# A nanobody against a DUF721 domain-containing protein from Acidobacteriota

Target, DUF721 domain-containing protein: MKQSRPVARQPQNALNQYVAALEEVYPAAKGRAHITVRSDNRVMVSVPLPTRVRERMRLFDQMAEVGTKLLLETDQYIILSGQ

Starting nanobody, numbered sequentially along the chain: EVQLVESGGGLVQPGGSLRLSCAASGSVFNIVIKAWYRQAPGKGRELVAGINSGGATNYADSVKGRFTISRDNAKNTLYLQMNSLRPEDTAVYYCAFAIANPVTGRVKSYWGQGTLVTVSS

A model of the two together, with the target as the first chain:
């Protein structure tokens, strides 16, 4: 039997969830996120990144988990980047 | 058209190991993400591990250090090595691929049927 999966019908909901998760794990991003959509439909969330390498790597790892979830569950491809 | 089939599930004692496989059939191009999810009885699906096209991995906190996601690009196969298994790892495990259309960039996700893992004394 084929597994039913969610169909992405509310792109703003996925982006809102991504930003909320980002602000929870990295409060310095609050009010600082700049959102752009690339021509390949990838959503770029740009924030000032932590200056310490270990903190920055941890942030990318945490947000990669969030991004993977939203991509597979809602078909919205959202990526963290630096300003 | 892409079909994913999981295998390797079974009954194992706490502390044991299992290796799950996910075989992709069909013509697969531009895979952006490959991932394992699980769904325990009475709970929602949760992401266990993901690996992107560049080989970077991510893991749920509950499995870090115990589970390893890997891939065989030549065979379009995804693996999950599960060590130090615990009863709370009991779940149906699903593989999922996200594939981007090379022209439009739009992503479509494909899911397998699942394989049951039971960790019990």
């Amino acid at each position: 039997m084929k597994q039913s999966r969610p169909v992405a019908r509310q792109p703003q909901n996925a982006l809102n969830q991504y930003v909320a998760a980002l602000e929870e794990v990295y409060p310095a991003a609050k009010g600082r996120a700049h959102i752009t959509v690339r021509s390949d439909n990838r959503v770029m969330v740009s924030v000032p990144l932590p200056t310490r390498v270990r903190e920055r790597m941890r942030l990318f790892d945490q947000m990669a988990e969030v991004g993977t979830k939203l991509l597979l569950e809602t078909d919205q491809y959202i990526i963290l980047s630096g300003q | 058209e892409v079909q994913l089939v999981e295998s390797g599930g079974g009954l194992v004692q706490p502390g044991g190991s299992l290796r799950l496989s996910c075989a992709a059939s069909g013509s697969v191009f531009n895979i952006v993400i490959k991932a394992w999810y699980r769904q325990a009885p009475g709970k929602g699906r949760e992401l266990v591990a993901g690996i992107n096209s560049g080989g970077a991995t991510n893991y749920a906190d509950s499995v870090k250090g115990r589970f390893t996601i890997s891939r065989d690009n030549a065979k379009n196969t995804l693996y999950l090595q599960m060590n130090s298994l615990r009863p709370e790892d009991t779940a149906v495990y699903y593989c999922a691929f996200a594939i981007a259309n090379p022209v439009t960039g739009r992503v479509k996700s494909y899911w397998g049927q699942g394989t049951l893992v039971t960790v019990s004394s």

Every structure described here is a computed model, and every stated effect on binding rests on a computational interface score rather than an experiment.

## CDR2 and the centre of CDR3

The first design changes one CDR2 residue of the starting nanobody, N52D. In the parent sequence, N52 makes no steady contact with the target. Should N52D be made, recognition of the target is predicted to improve, and D52 is carried forward. The new side chain makes no steady contact either. The change adds a negative charge, but the modelled contacts do not explain the gain.

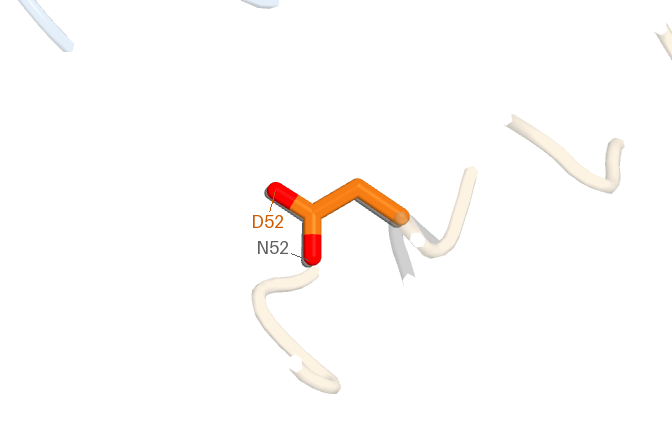
Close-up of N52D, with the old side chain in gray and the new one in orange; no target residue is close enough to be drawn. Only one of the repeated predictions is pictured each time, with dashes for its possible hydrogen bonds; the description keeps to bonds found in a majority of the models.

The next design makes the change V107Y in CDR3. V107 is a small hydrophobic residue resting against the target's helical L71. Mutant: V107Y; predicted classification: affinity-enhancing, by a large margin. Y107 joins D52 in the parent sequence. The tyrosine still covers L71 and now also contacts the target's N41, D75 and Y77, while its side chain hydrogen-bonds to the backbone of D40. Nearby, the backbone of the binder's G105 gains a hydrogen bond to N41, and that of S109 loses one to D75. The likely reason for the gain is size: a large aromatic ring covers more of this surface than valine can.

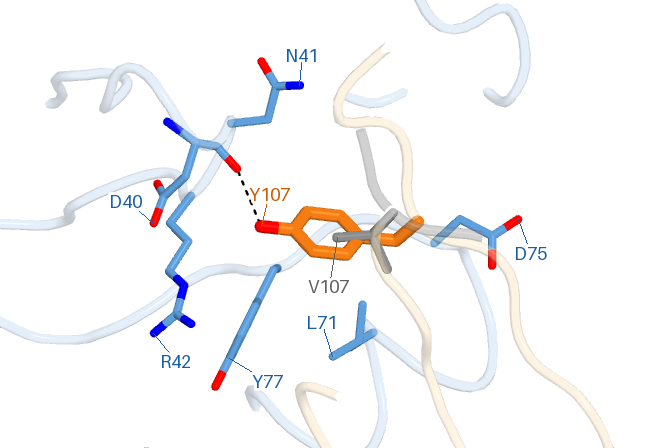
Close-up of V107Y with the target's D40, N41, R42, L71, D75 and Y77.

The same position is then changed again, by Y107E. This replaces the ring, with its contacts to N41, L71, D75 and Y77 and its bond to the D40 backbone, by a shorter, negatively charged chain. Y107E appears strongly detrimental to binding in the prediction, and Y107 stays. The model does not place this variant reliably, so no new contacts can be read from it. A plausible reason is that glutamate gives up the aromatic surface and brings a negative charge towards the target's acidic D40 and D75.

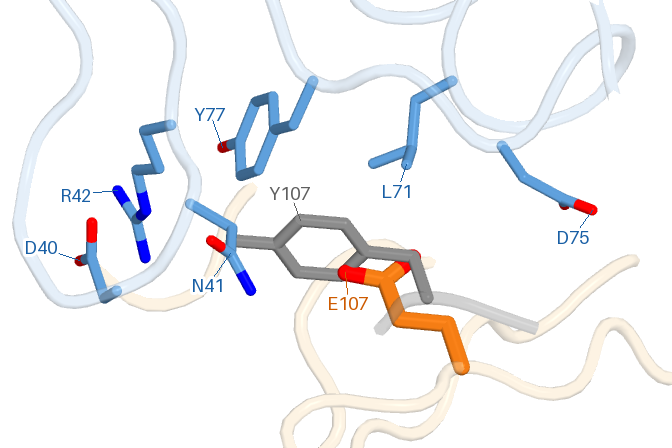
Close-up of Y107E, laid onto the parent's pose, with the target's D40, N41, R42, L71, D75 and Y77.

## CDR1

The following design turns to CDR1 with V32E. V32 lies against the target's Y77, a hydrophobic side chain beside an aromatic one. Should V32E be made, recognition of the target is predicted to deteriorate, so V32 is kept. Yet E32 still reaches Y77 and forms a salt bridge with the target's R42. The new ion pair evidently does not pay for the change; perhaps a charged group is costly to place beside the Y77 ring.

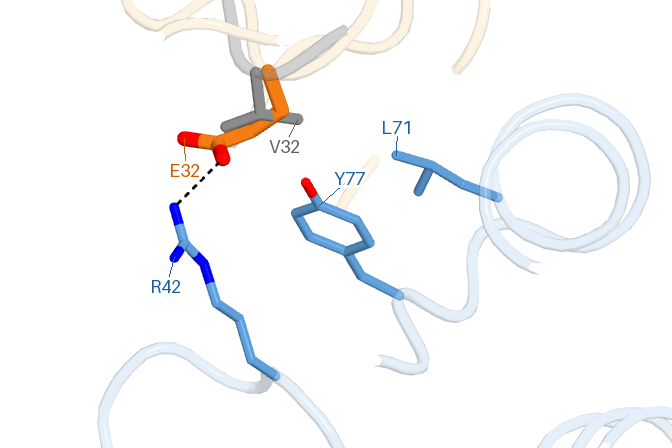
Close-up of V32E with the target's R42, L71 and Y77.

Two residues further along CDR1, the next design makes the change K34Q, which exchanges a positive charge for a neutral polar group. K34 has no steady contact with the target. Mutant: K34Q; predicted classification: affinity-neutral. The parent sequence keeps K34. Q34 makes no steady contact either, which fits a position where the target does not sense the side chain directly.

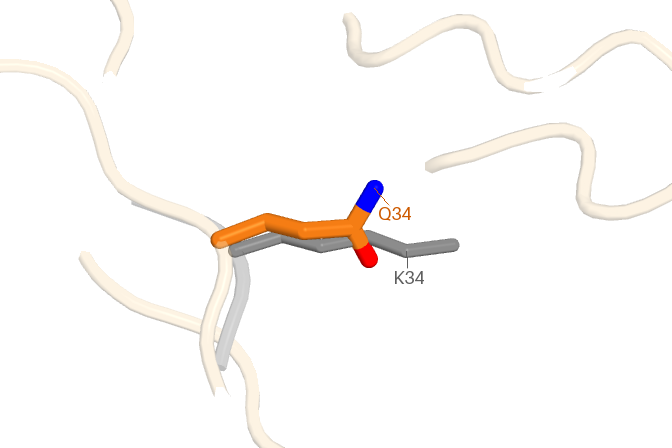
Close-up of K34Q; no target residue is close enough to be drawn.

## Along CDR3

Beside Y107, the next design makes the change R106N. The long, positively charged R106 has only a slight contact with the target's N41. R106N appears highly detrimental to binding, as predicted, and R106 is retained. In the model the nanobody settles in a different position, where N106 meets the target's I79. So slight a contact does not explain so large a loss.

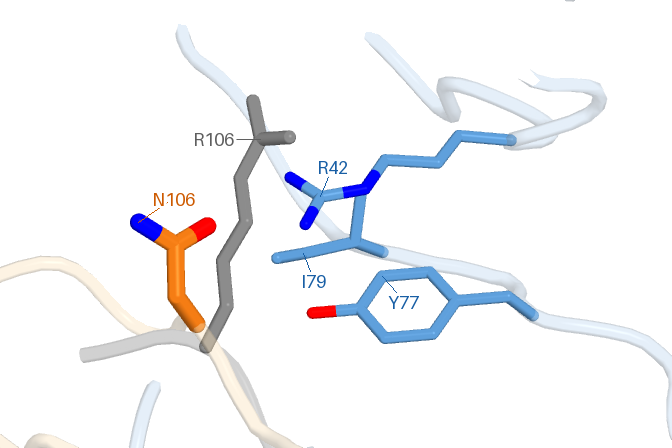
Close-up of R106N, with the old binder laid onto the new pose, and the target's R42, Y77 and I79.

Three changes then come together: Y59S in CDR2, and A96L and S109D in CDR3. Y59 grazes the target's E65, while A96 and S109 both sit against L72. Should Y59S, A96L and S109D be made together, recognition of the target is predicted to deteriorate severely, and none is carried forward. The variant has no reliable modelled placement, so its contacts cannot be described. The added bulk at 96 and the negative charge at 109, in the neighbourhood of the target's D75, could each be unfavourable, but this design cannot separate the three effects.

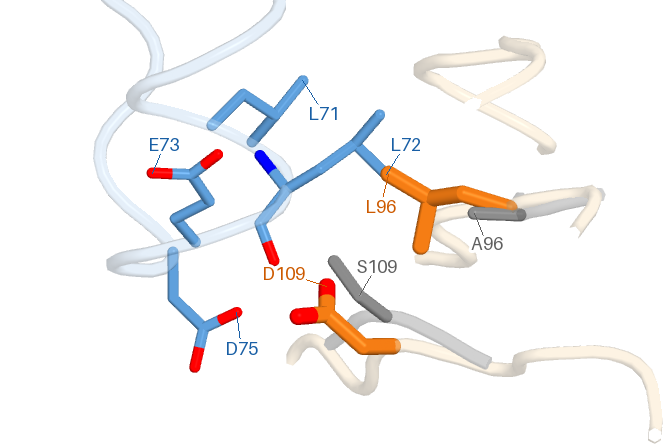
Close-up of A96L and S109D, laid onto the parent's pose, with the target's L71, L72, E73 and D75.

Another triple design combines I33F in CDR1 with F97W and G105R in CDR3. I33 covers the target's L71 and L72, F97 lightly meets L72, and the backbone of G105 hydrogen-bonds to N41. Mutant: I33F, F97W, G105R; predicted classification: affinity-reducing, by a large margin. The parent sequence is unchanged. The nanobody adopts a different pose, in which F33 keeps L72 but not L71, W97 still only grazes L72, and R105 lies against the target's F60. All three new side chains are larger, so crowding may contribute, though no single change can be blamed.

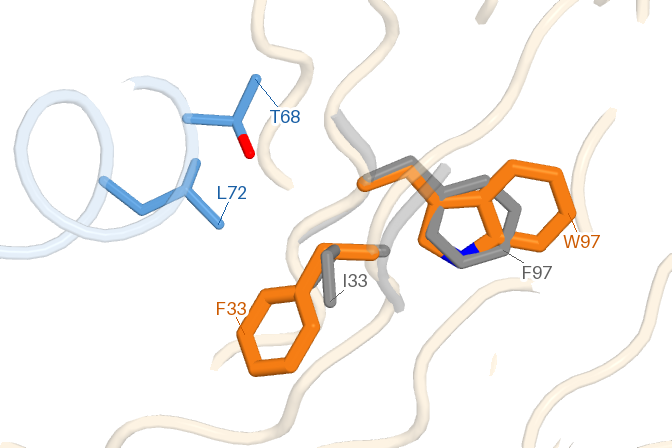
Close-up of I33F and F97W, with the old binder laid onto the new pose, and the target's T68 and L72.

The next design alters position 96 alone, by A96I. A96 places a small methyl group against the target's L72. A96I appears detrimental to binding in the prediction, and the alanine stays. I96 still covers L72, but the pose shifts: the binder's L47 loses its contact with the target's E65, and S109 its contact with L72. The larger side chain probably takes room that these neighbours need.

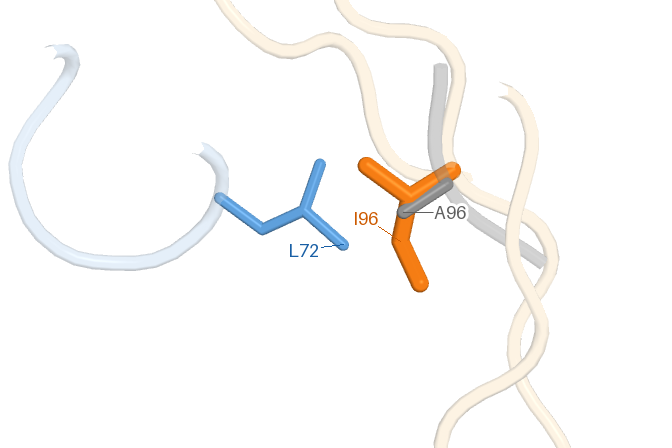
Close-up of A96I with the target's L72.

Further along the loop, T104G removes a side chain that only just meets the target's N41. Should T104G be made, recognition of the target is predicted to deteriorate sharply, so T104 is kept. G104 has no steady contact, and the pose shifts. The binder's Y37 loses its hydrogen bond to E73, Y107 its contact with N41, and S109 its contact with L72. Because glycine is more flexible than threonine, the loop may no longer hold its shape, which would fit losses well away from position 104.

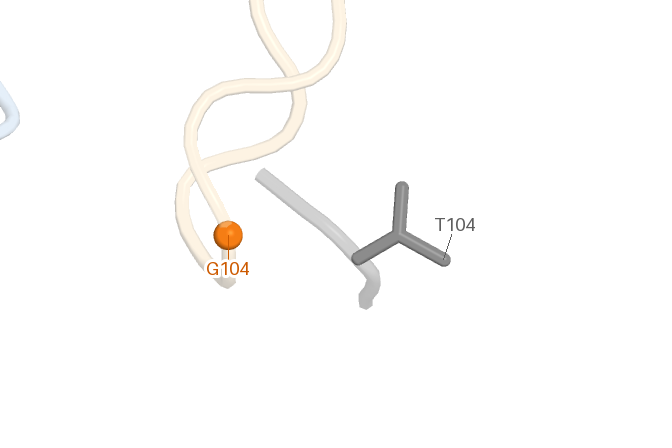
Close-up of T104G, with the old binder laid onto the new pose; no target residue is close enough to be drawn.

## Position 58 and the end of CDR3

In CDR2, the next design makes the change N58D. N58 contacts the target's A64 and E65 and hydrogen-bonds to T68. Mutant: N58D; predicted classification: strongly affinity-reducing. N58 remains in the parent sequence. No dependable placement is modelled for the aspartate variant. The two side chains are almost the same size, so the likely problem is the new negative charge beside the target's acidic E65.

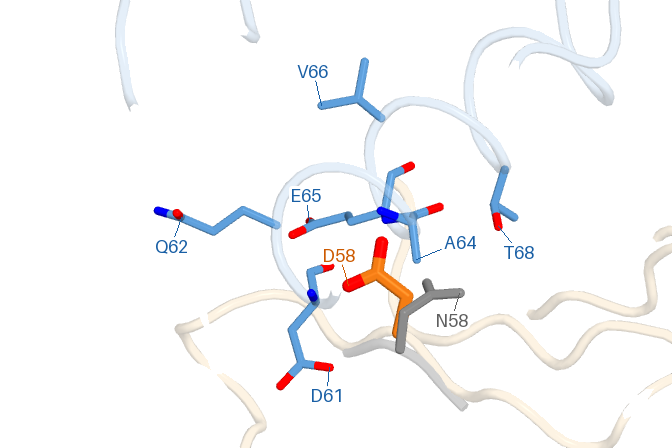
Close-up of N58D, laid onto the parent's pose, with the target's D61, Q62, A64, E65, V66 and T68.

Position 58 changes again in a triple design, N58Q with Y107H and K108R. N58 and Y107 have the contacts already described, and K108 only grazes the target's D75. N58Q, Y107H and K108R together appear highly detrimental to binding in the prediction, and the parent sequence stands. Q58 keeps the hydrogen bond to T68 and rests against it, but leaves A64 and E65. H107 retains only L71 and Y77, and R108 still grazes D75. Elsewhere, I33 exchanges L71 for T68, L47 leaves E65, A96 leaves L72, and the backbone of S109 gains a hydrogen bond to D75. The smaller ring at 107 and the longer chain at 58 may both disturb the fit, but their shares are unknown.

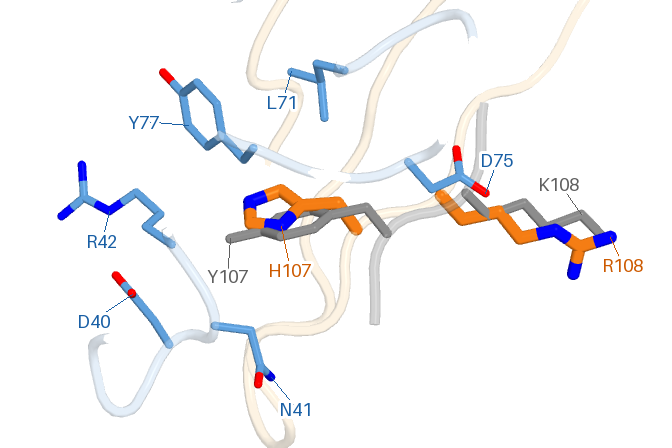
Close-up of Y107H and K108R with the target's D40, N41, R42, L71, D75 and Y77.

The following design changes position 109 by itself, with S109T. The small, polar S109 sits against the target's L72. Should S109T be made, recognition of the target is predicted to deteriorate greatly, and the serine stays. The pose shifts and T109 has no steady contact with the target. Threonine keeps the hydroxyl and adds only a methyl group, so the likely difficulty is lack of space.

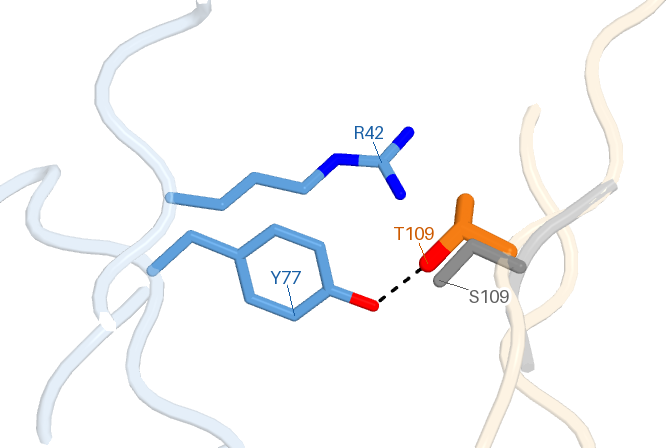
Close-up of S109T, with the old binder laid onto the new pose, and the target's R42 and Y77.

## CDR1 and the outer part of CDR3

Three changes are next made together: I33V in CDR1, A56S in CDR2 and A100F in CDR3. I33 covers the target's L71 and L72, whereas A56 and A100 have no steady contact. Mutant: I33V, A56S, A100F; predicted classification: affinity-enhancing. All three enter the parent sequence, beside D52 and Y107. V33 touches L71 and Y77, S56 still meets nothing steadily, and F100 now lies against the target's D40. The new aromatic contact at 100 may help, but the design does not show which change matters.

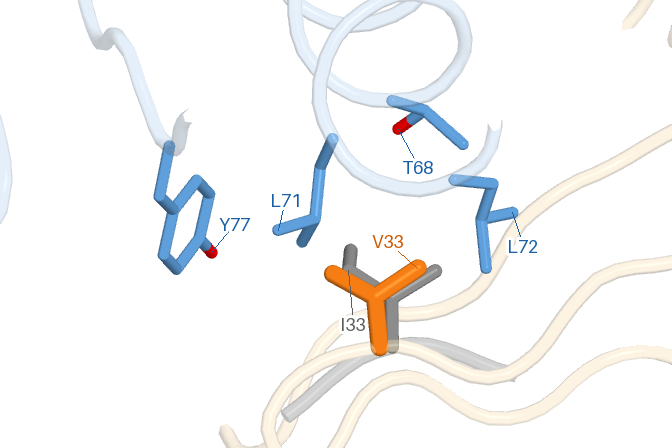
Close-up of I33V with the target's T68, L71, L72 and Y77.

The new phenylalanine is then tested by F100H, which replaces one aromatic ring lying against D40 with a more polar one. F100H appears inconsequential for binding in the prediction, and F100 is kept. H100 remains against D40 and adds a side-chain hydrogen bond to its backbone. The extra bond brings no predicted benefit, perhaps because both rings cover D40 in a similar way.

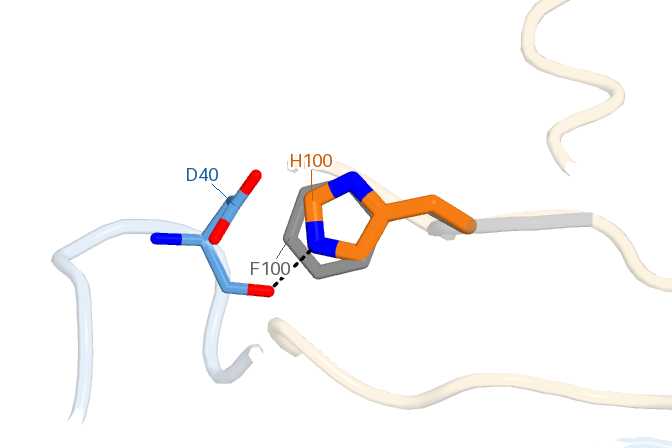
Close-up of F100H with the target's D40.

## The L72 and D75 contacts

The next design returns to position 109 with S109I. In the current parent sequence, S109 rests against the target's L72, its side chain hydrogen-bonds to the L72 backbone and to D75, and its own backbone also bonds to D75. Should S109I be made, recognition of the target is predicted to deteriorate, so S109 stays. I109 covers L71 and L72 but makes none of those hydrogen bonds. Y107 also loses D75, W111 loses L72, and the binder's D61 comes near the target's E65, which carries a like charge. The added hydrophobic contact probably cannot replace the lost polar ones.

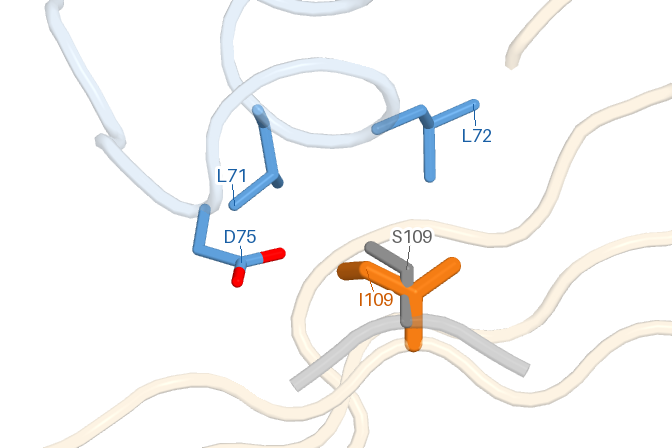
Close-up of S109I with the target's L71, L72 and D75.

Position 107 is examined once more by Y107F, which removes only the hydroxyl group and, with it, the hydrogen bond to the D40 backbone. Mutant: Y107F; predicted classification: affinity-neutral. The parent sequence keeps Y107. F107 retains the contacts with N41, L71, D75 and Y77, which suggests that the aromatic ring matters more here than the hydroxyl.

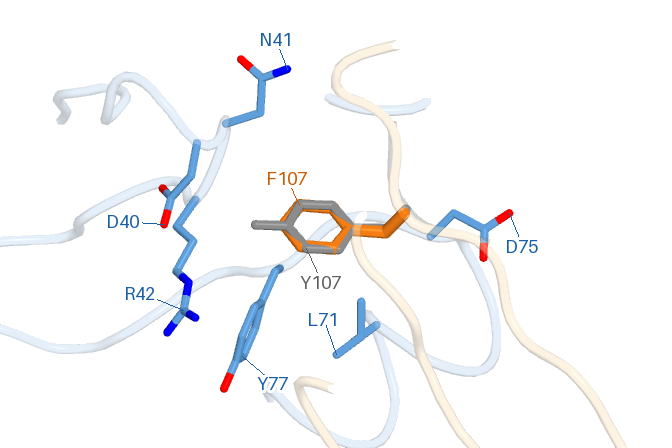
Close-up of Y107F with the target's D40, N41, R42, L71, D75 and Y77.

A further triple design combines Y59P, Y107V and S109Y. Y59 grazes E65, Y107 offers its broad aromatic contact, and S109 holds its bonds to L72 and D75. Y59P, Y107V and S109Y together appear strongly detrimental to binding in the prediction, and none is adopted. The model gives no trustworthy placement for the variant. Loss of the ring at 107 and added bulk at 109 are both plausible causes, but they cannot be separated from each other or from Y59P.

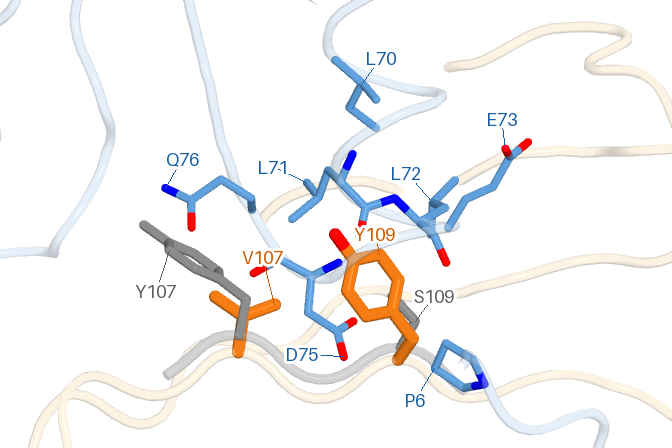
Close-up of Y107V and S109Y, laid onto the parent's pose, with the target's P6, L70, L71, L72, E73, D75 and Q76.

## The complete interface

The best design overall is therefore the last parent sequence, which carries N52D, V107Y, I33V, A56S and A100F. It is predicted to bind far better than the starting nanobody.

Final nanobody: EVQLVESGGGLVQPGGSLRLSCAASGSVFNIVVKAWYRQAPGKGRELVAGIDSGGSTNYADSVKGRFTISRDNAKNTLYLQMNSLRPEDTAVYYCAFAIFNPVTGRYKSYWGQGTLVTVSS

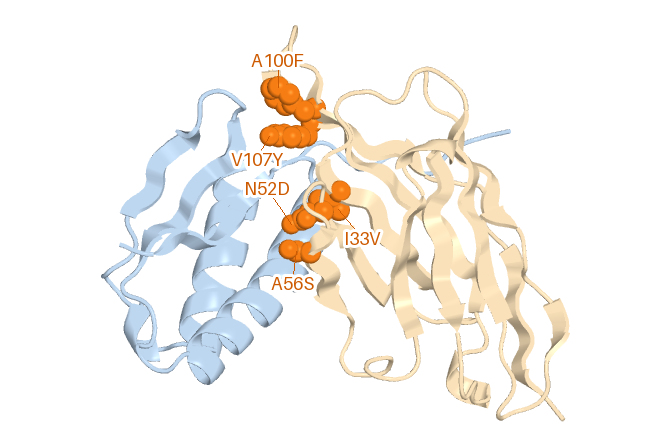
The whole final complex, with the target in pale blue, the binder in pale orange, and the side chains that differ from the start as orange spheres.

## What this target wants from a binder

The predictions favor a nanobody that covers the target's L71, L72 and Y77 with well-fitted hydrophobic and aromatic side chains, and meets the polar groups around them.

Position 107 offers the clearest lesson. A large aromatic residue is preferred: tyrosine scores far above valine, phenylalanine matches tyrosine, and glutamate is strongly disfavored. Histidine fails only in company with other changes, so its own effect remains open.

Small residues suit the places where CDR3 meets L72. Alanine is preferred to isoleucine at 96, and serine to threonine or isoleucine at 109, where a small side chain can also bond to D75 and the L72 backbone. Leucine at 96, and aspartate or tyrosine at 109, appear only in unsuccessful combinations.

At 58, asparagine serves well beside E65 and T68, and aspartate should be avoided; glutamine is untested alone. At 32, a hydrophobic valine against Y77 is preferred to glutamate, even though glutamate can pair with R42. Valine at 33 and phenylalanine at 100 belong to a favorable combination, without proof of their separate worth, and histidine serves equally well at 100.

Direct contact is not the whole account. T104 and R106 touch the target only slightly, yet replacing T104 with glycine or R106 with asparagine is predicted to be very costly. D52 helps without any steady contact, for reasons the models leave open. The framework residues Y37, L47 and W111 also contribute contacts, but no change tests them. The predictions thus favor keeping the CDR3 loop intact, filling position 107 with an aromatic ring, and avoiding both added bulk near L72 and new negative charge near E65, D40 and D75.